Q: The target is a bacterial dimethylsulfoniopropionate lyase family protein, or possibly one domain of it.

Target sequence: MKKDIKYSVEVKDGYAFKGVGGLVIRTIHPEVNGSDQLGMGVVYMYPGEELPPHSHFNEEAYFILSGEGYMTVDDEEIELKKNLSVYMPAESVHYTKNTGNEPLIFICALSPAPIAK

Starting minibinder: RTKEEIKEEMLKIMKEAREEFRRTGDFSIYDKYEKKLEEIEKEVGDDEELKWLVNHNEDDLELFFRVNQ

Nothing here has been assayed, and all structures and effects on binding are a model's predictions.

What does F64Y, in the binder's third helix, do in round 1?

A: Predicted affinity is essentially unchanged, and the starting design stays the parent. Phe64 rests against the target's Phe57. Tyrosine keeps the aromatic ring and adds a hydroxyl, but the variant cannot be placed reliably, so its contacts are unknown.

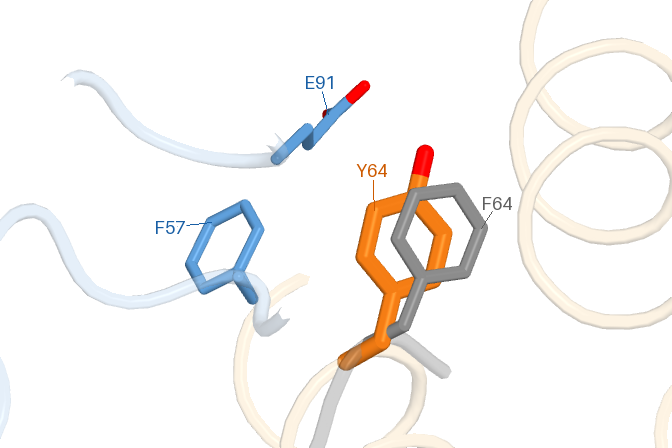
F64Y near the target's Phe57 and Glu91, with the old side chain in gray, the new one in orange and target residues in blue. Dashes in these pictures mark polar contacts in a single prediction; a bond that most other predictions lack is treated as absent in the text.

Q: What about R22N/W52N, in the first and third helices?

A: The pair is predicted to weaken binding. In the parent, Arg22 forms a salt bridge with the target's Glu91, and Trp52 covers its Val20, Leu51, Pro52 and His54. Asparagine offers neither the charge nor the broad ring. Either loss could matter, though the variant's placement is uncertain.

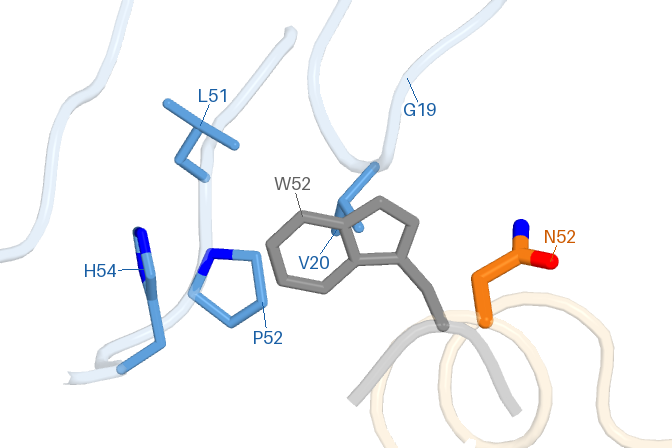
W52N beside the target's Val20, Leu51, Pro52 and His54.

Q: Round 3 tries K7E/F64S. How does it compare?

A: It is inferior by the score. Lys7, in the first helix, only grazes the target's Pro52, while Phe64 meets its Phe57. Losing that ring is a plausible cost, but the charge reversal comes with it, and no dependable structure separates the two.

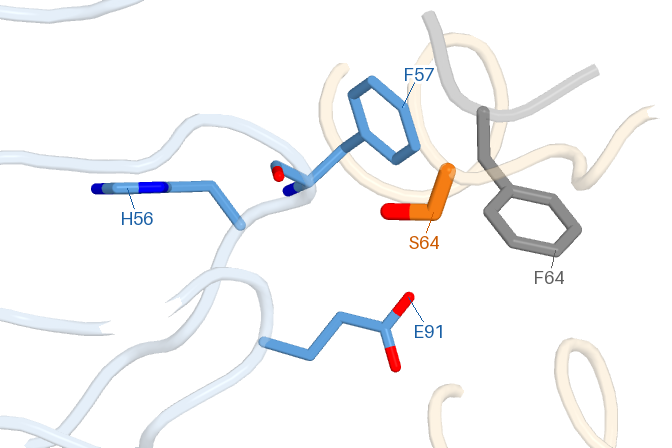
F64S overlaid on the parent's pose, near the target's His56, Phe57 and Glu91.

Q: And R22G/D59G?

A: Predicted affinity falls. Glycine removes the side chains that pair with the target's Glu91 and lean on its Ile115, and it tends to destabilize helices. Either effect may contribute, but the binding geometry is unresolved.

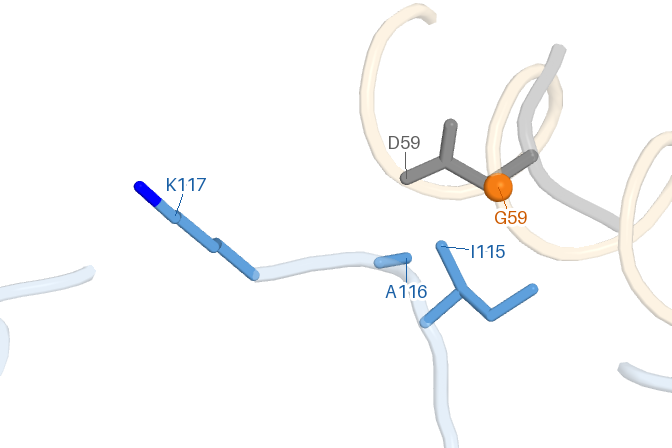
D59G near the target's Ile115, Ala116 and Lys117.

Q: What happens with K7M/L63D in round 5?

A: This is predicted to strengthen binding, and it becomes the parent. Met7 settles against the target's Pro53, where lysine only skimmed the neighboring Pro52. In the third helix, Leu63 lay against the target's Phe57, Pro112 and Ile115. Asp63 gives up Pro112, reaches Ala116 and hydrogen-bonds to the backbone of Ile115 and Ala116. A carboxylate suits exposed backbone NH groups, so this nonpolar-looking loop may reward a polar partner, although Met7 could share the credit.

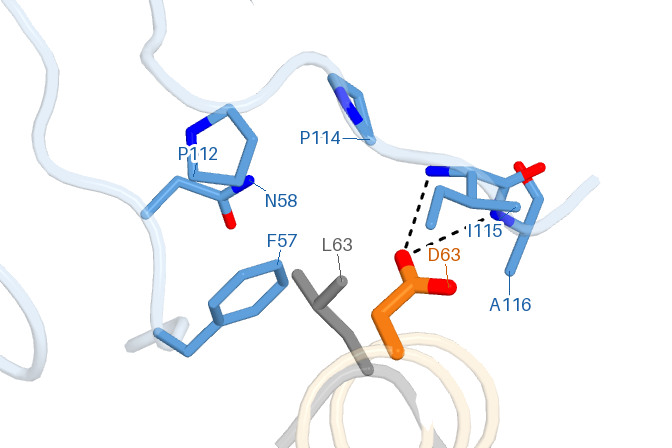
L63D among the target's Phe57, Pro112, Ile115 and Ala116.

Q: Next is E49M/R66W, both in the third helix.

A: Predicted affinity drops sharply. In the starting design, Glu49 touches the target's Val20 and Pro52 and sits near the like charge of Glu50, while Arg66 brushes Ile115. Methionine should ease that repulsion, so these contacts do not explain the drop, and the variant has no trustworthy pose.

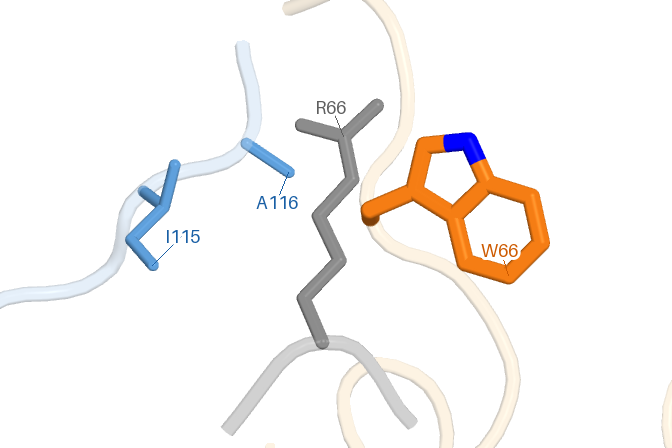
R66W overlaid on the parent's pose, beside the target's Ile115 and Ala116.

Q: How does L11Y/D59W fare?

A: It is inferior to the parent by the score. Leu11, in the first helix, touches the target's His54 and Val93, but tyrosine keeps only Val93. Trp59 still meets the target's Ala116 but loses the salt bridge that Asp59 makes to Lys117 in this parent. The binder's Arg18 also loses its hydrogen bond to the target's Ser55. The larger rings seem to give up more than they add.

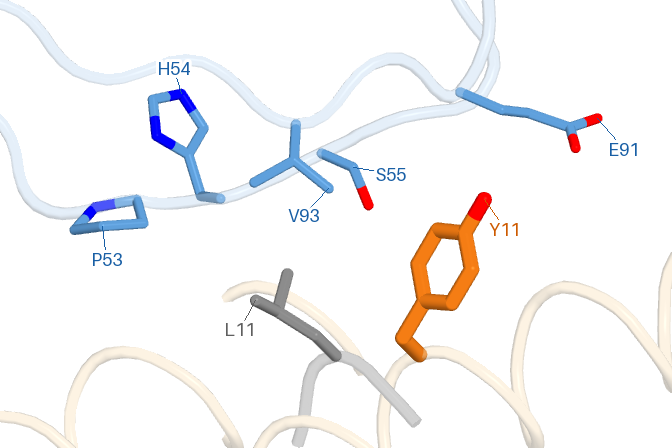
L11Y near the target's Pro53, His54 and Val93.

Q: Round 8 has V67Y, near the binder's C-terminus. What follows?

A: Predicted affinity rises, and Tyr67 is carried forward. Valine reaches only the target's Phe57. Tyrosine spans Phe57, Pro112 and Ile115 and hydrogen-bonds to the backbone of Ala113. The binder's Glu62 and Asp63 also gain contacts with that loop, though Arg18's hydrogen bond to the target's Ser55 goes. A long ring with a polar tip appears to fit both the nonpolar patch and the backbone beside it.

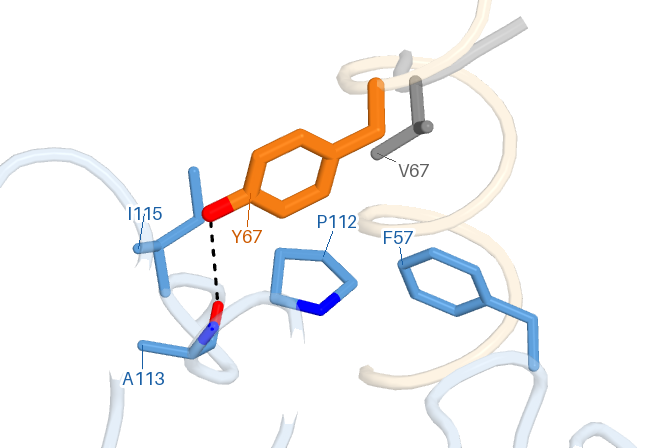
V67Y with the target's Phe57, Pro112, Ala113 and Ile115.

Q: What does R18N/F64Y do?

A: It is predicted to weaken binding greatly. The parent's Arg18 forms a salt bridge with the target's Glu91, which neutral asparagine cannot replace. Since F64Y alone was neutral on an earlier parent, suspicion falls on losing the arginine, though the complex is too uncertain to confirm it.

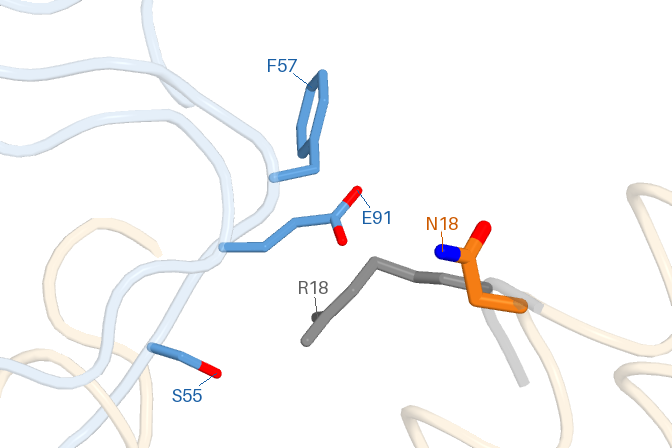
R18N overlaid on the parent's pose, near the target's Ser55, Phe57 and Glu91.

Q: And R66V/Y67R in round 10?

A: That variant is far inferior by the score. It replaces Arg66, which now lies against the target's Ile115, and removes the Tyr67 ring that covers Phe57, Pro112 and Ile115. Arginine is probably a poor substitute on that nonpolar patch, but valine may also hurt, and the new arrangement is unclear.

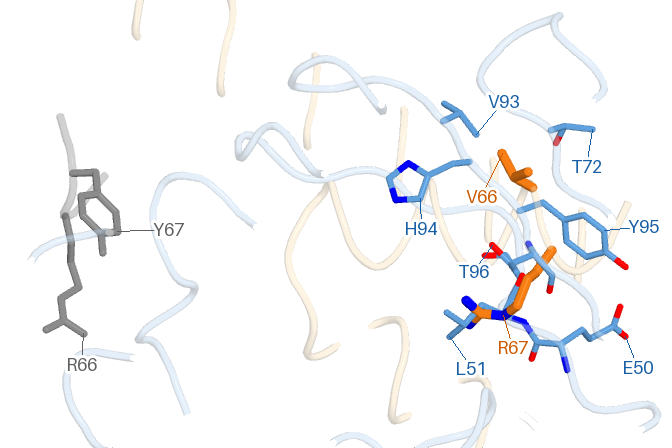
R66V/Y67R overlaid on the parent's pose, with the target's Glu50, Leu51, Pro52 and Val93 among the residues drawn.

Q: How about D59E/Y67W?

A: Predicted affinity declines. Glu59 keeps the target's Ala116 and adds Lys117. Trp67 retains tyrosine's partners, including the backbone hydrogen bond to Ala113, and also reaches the target's Gln37. The contacts do not account for the decline, and a larger footprint evidently need not help.

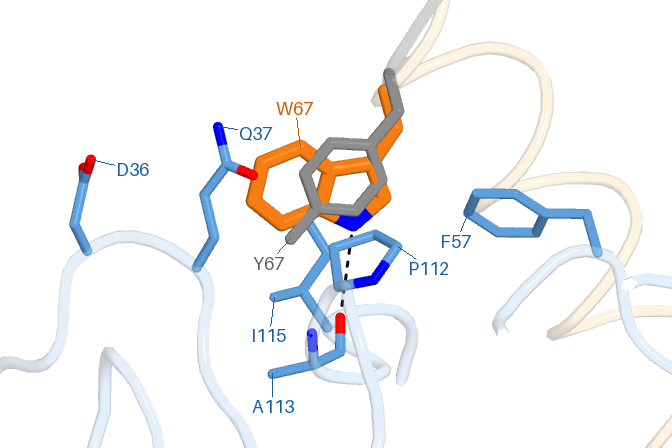
Y67W with the target's Gln37, Phe57, Pro112, Ala113 and Ile115.

Q: Round 12 makes D60I/E62S, in the third helix.

A: These mutations are predicted to weaken binding substantially. Asp60 touches the target's His56 and hydrogen-bonds to the backbone of Phe57, a bond isoleucine's side chain cannot make. Ser62 scarcely reaches the target's Ala116, which Glu62 rested against. The binder's own His56 also loses its hydrogen bond to the target's Ser55 backbone, and Trp52 loses the target's His54. Despite a few new contacts elsewhere, the center of the interface seems to loosen.

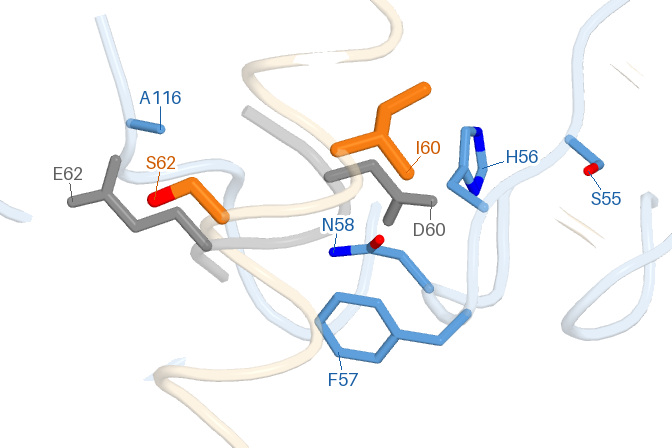
D60I/E62S near the target's Ser55, His56, Phe57 and Ala116.

Q: What comes of E49Q/D59N?

A: It is superior by the score and becomes the parent. Both acids turn into amides of similar size. Gln49 stays against the target's Pro52 and gains a hydrogen bond to Glu50, while Asn59 keeps the contact with Ala116. An amide can donate a hydrogen bond to a carboxylate that another acid would repel, which may explain the gain, though neither mutation is tested alone.

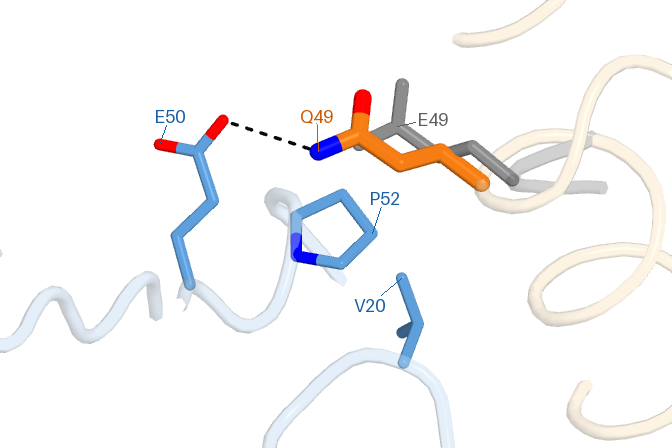
E49Q beside the target's Val20, Glu50 and Pro52.

Q: Round 14 tries L11Q/D63L. What is the result?

A: Predicted affinity falls steeply. Gln11 loses the target's His54 and hardly reaches Val93. Leu63 makes nonpolar contacts with the target's Phe57, Pro112 and Ile115, but both of aspartate's backbone hydrogen bonds disappear. The binder's Asn59 and Glu62 leave Ala116, and Tyr67 loses its bond to Ala113. Asp63 may therefore hold the target's loop in position for its neighbors.

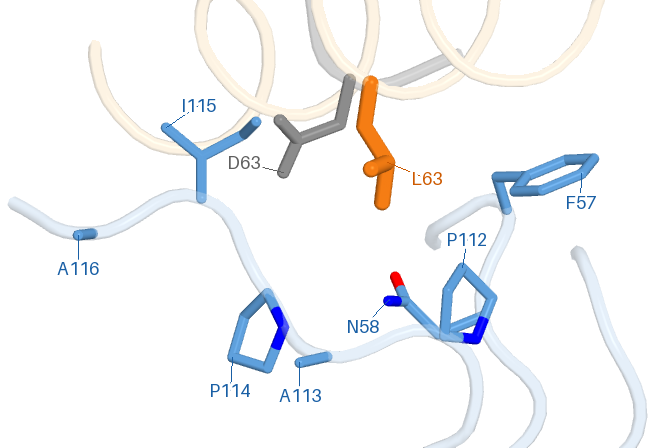
D63L among the target's Phe57, Pro112, Ile115 and Ala116.

Q: And N59H/D63L?

A: By the score, it is much inferior to the parent. His59 makes only glancing contact with the target's Ile115 and Ala116, whereas asparagine sat against Ala116. Leu63 again lacks the backbone hydrogen bonds, and Tyr67 loses both its Ala113 bond and its Ile115 contact. Two similar losses with different partner mutations point toward Asp63 as an anchor, without isolating it.

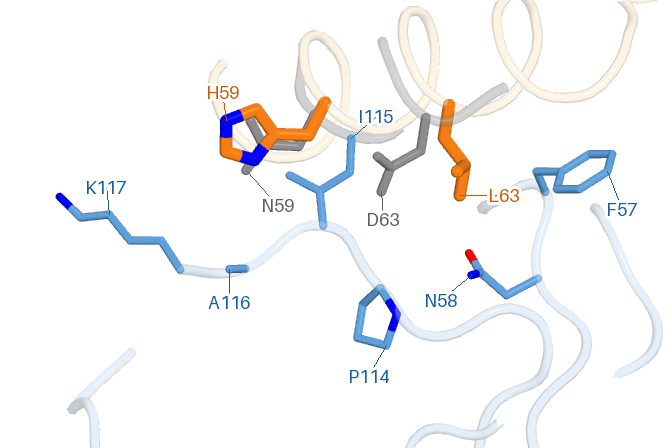
N59H/D63L beside the target's Phe57, Ile115, Ala116 and Lys117.

Q: What does H56D/Y67F do?

A: The combination is predicted to weaken binding. The binder's His56 nestles against the target's His54 and His56 and hydrogen-bonds to the Ser55 backbone, while aspartate only skims His54 and Ser55. Phe67 keeps the ring contacts but has no hydroxyl for the target's Ala113. Each mutation removes a backbone hydrogen bond, so both may contribute.

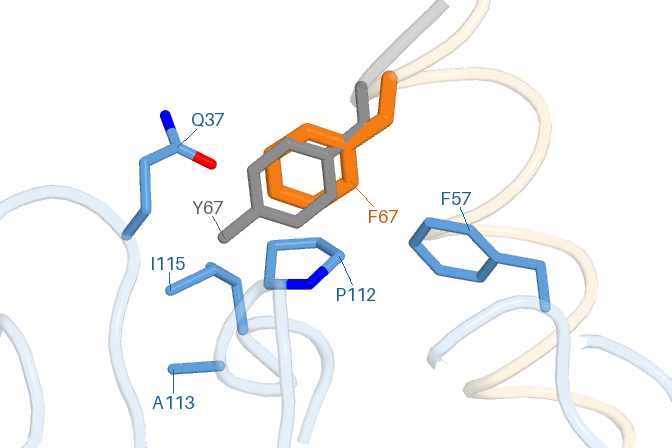
Y67F with the target's Phe57, Pro112, Ala113 and Ile115.

Q: How does F27H/F64Y fare in round 17?

A: Predicted affinity rises, and both mutations are kept. Position 27, in the second helix, has no consistent target contact as either residue. Tyr64 meets the target's Phe57 just as phenylalanine did, and the binder's Asn59 gains a contact with Lys117. These small differences do not clearly explain the gain. F64Y was neutral on the starting design, so His27 or the altered background may matter.

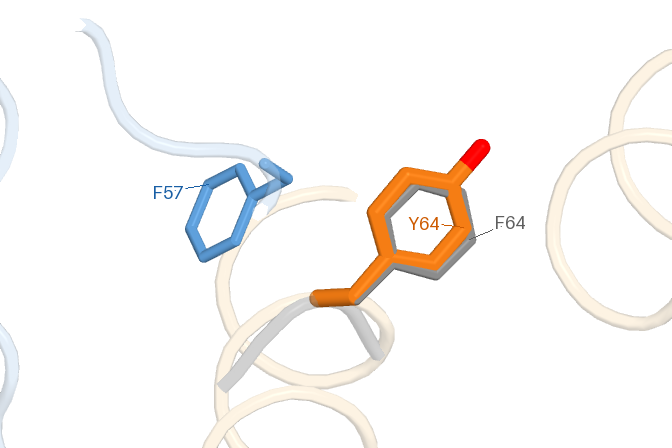
F64Y against the target's Phe57.

Q: Which design is best overall?

A: It is this last one, carrying K7M/F27H/E49Q/D59N/L63D/F64Y/V67Y. It is far superior to the start by the score, and its interface is modelled with confidence.

Final sequence: RTKEEIMEEMLKIMKEAREEFRRTGDHSIYDKYEKKLEEIEKEVGDDEQLKWLVNHNENDLEDYFRYNQ

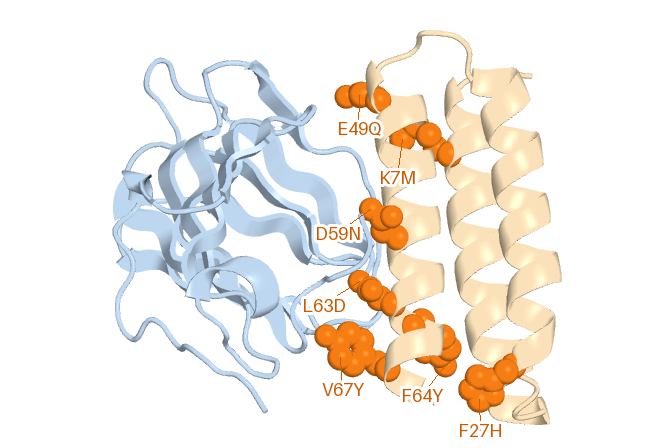
The final complex, with the target in pale blue, the binder in pale orange and side chains that differ from the start as orange spheres.

Q: What does this target want from a binder?

A: The predictions favor a helix that combines ring contacts with hydrogen bonds to the target's loop backbones. The clearest evidence is for tyrosine at binder position 67, covering the target's Phe57, Pro112 and Ile115 while bonding to Ala113. The other preferences rest largely on paired mutations. Asp63 secures the backbone of the target's Ile115 and Ala116, while the binder's His56 and Asp60 engage the backbone of Ser55 and Phe57.

Around that core, the favored designs keep Trp52 over the target's Val20, Leu51, Pro52 and His54, and an aromatic ring at position 64 against Phe57. Met7 and Leu11 supply nonpolar contacts to the target's Pro53, His54 and Val93, and Arg18 and Arg22 pair with its Glu91. Neutral amides suit position 49, beside the target's Glu50, and position 59, beside its Ala116.

The predictions argue against stripping those arginines or rings, putting glycine in the contact helices, or adding bulk merely to touch more surface. They especially disfavor variants that replace the aspartates at positions 60 and 63 with hydrophobic side chains, which cannot hydrogen-bond to the target's backbone.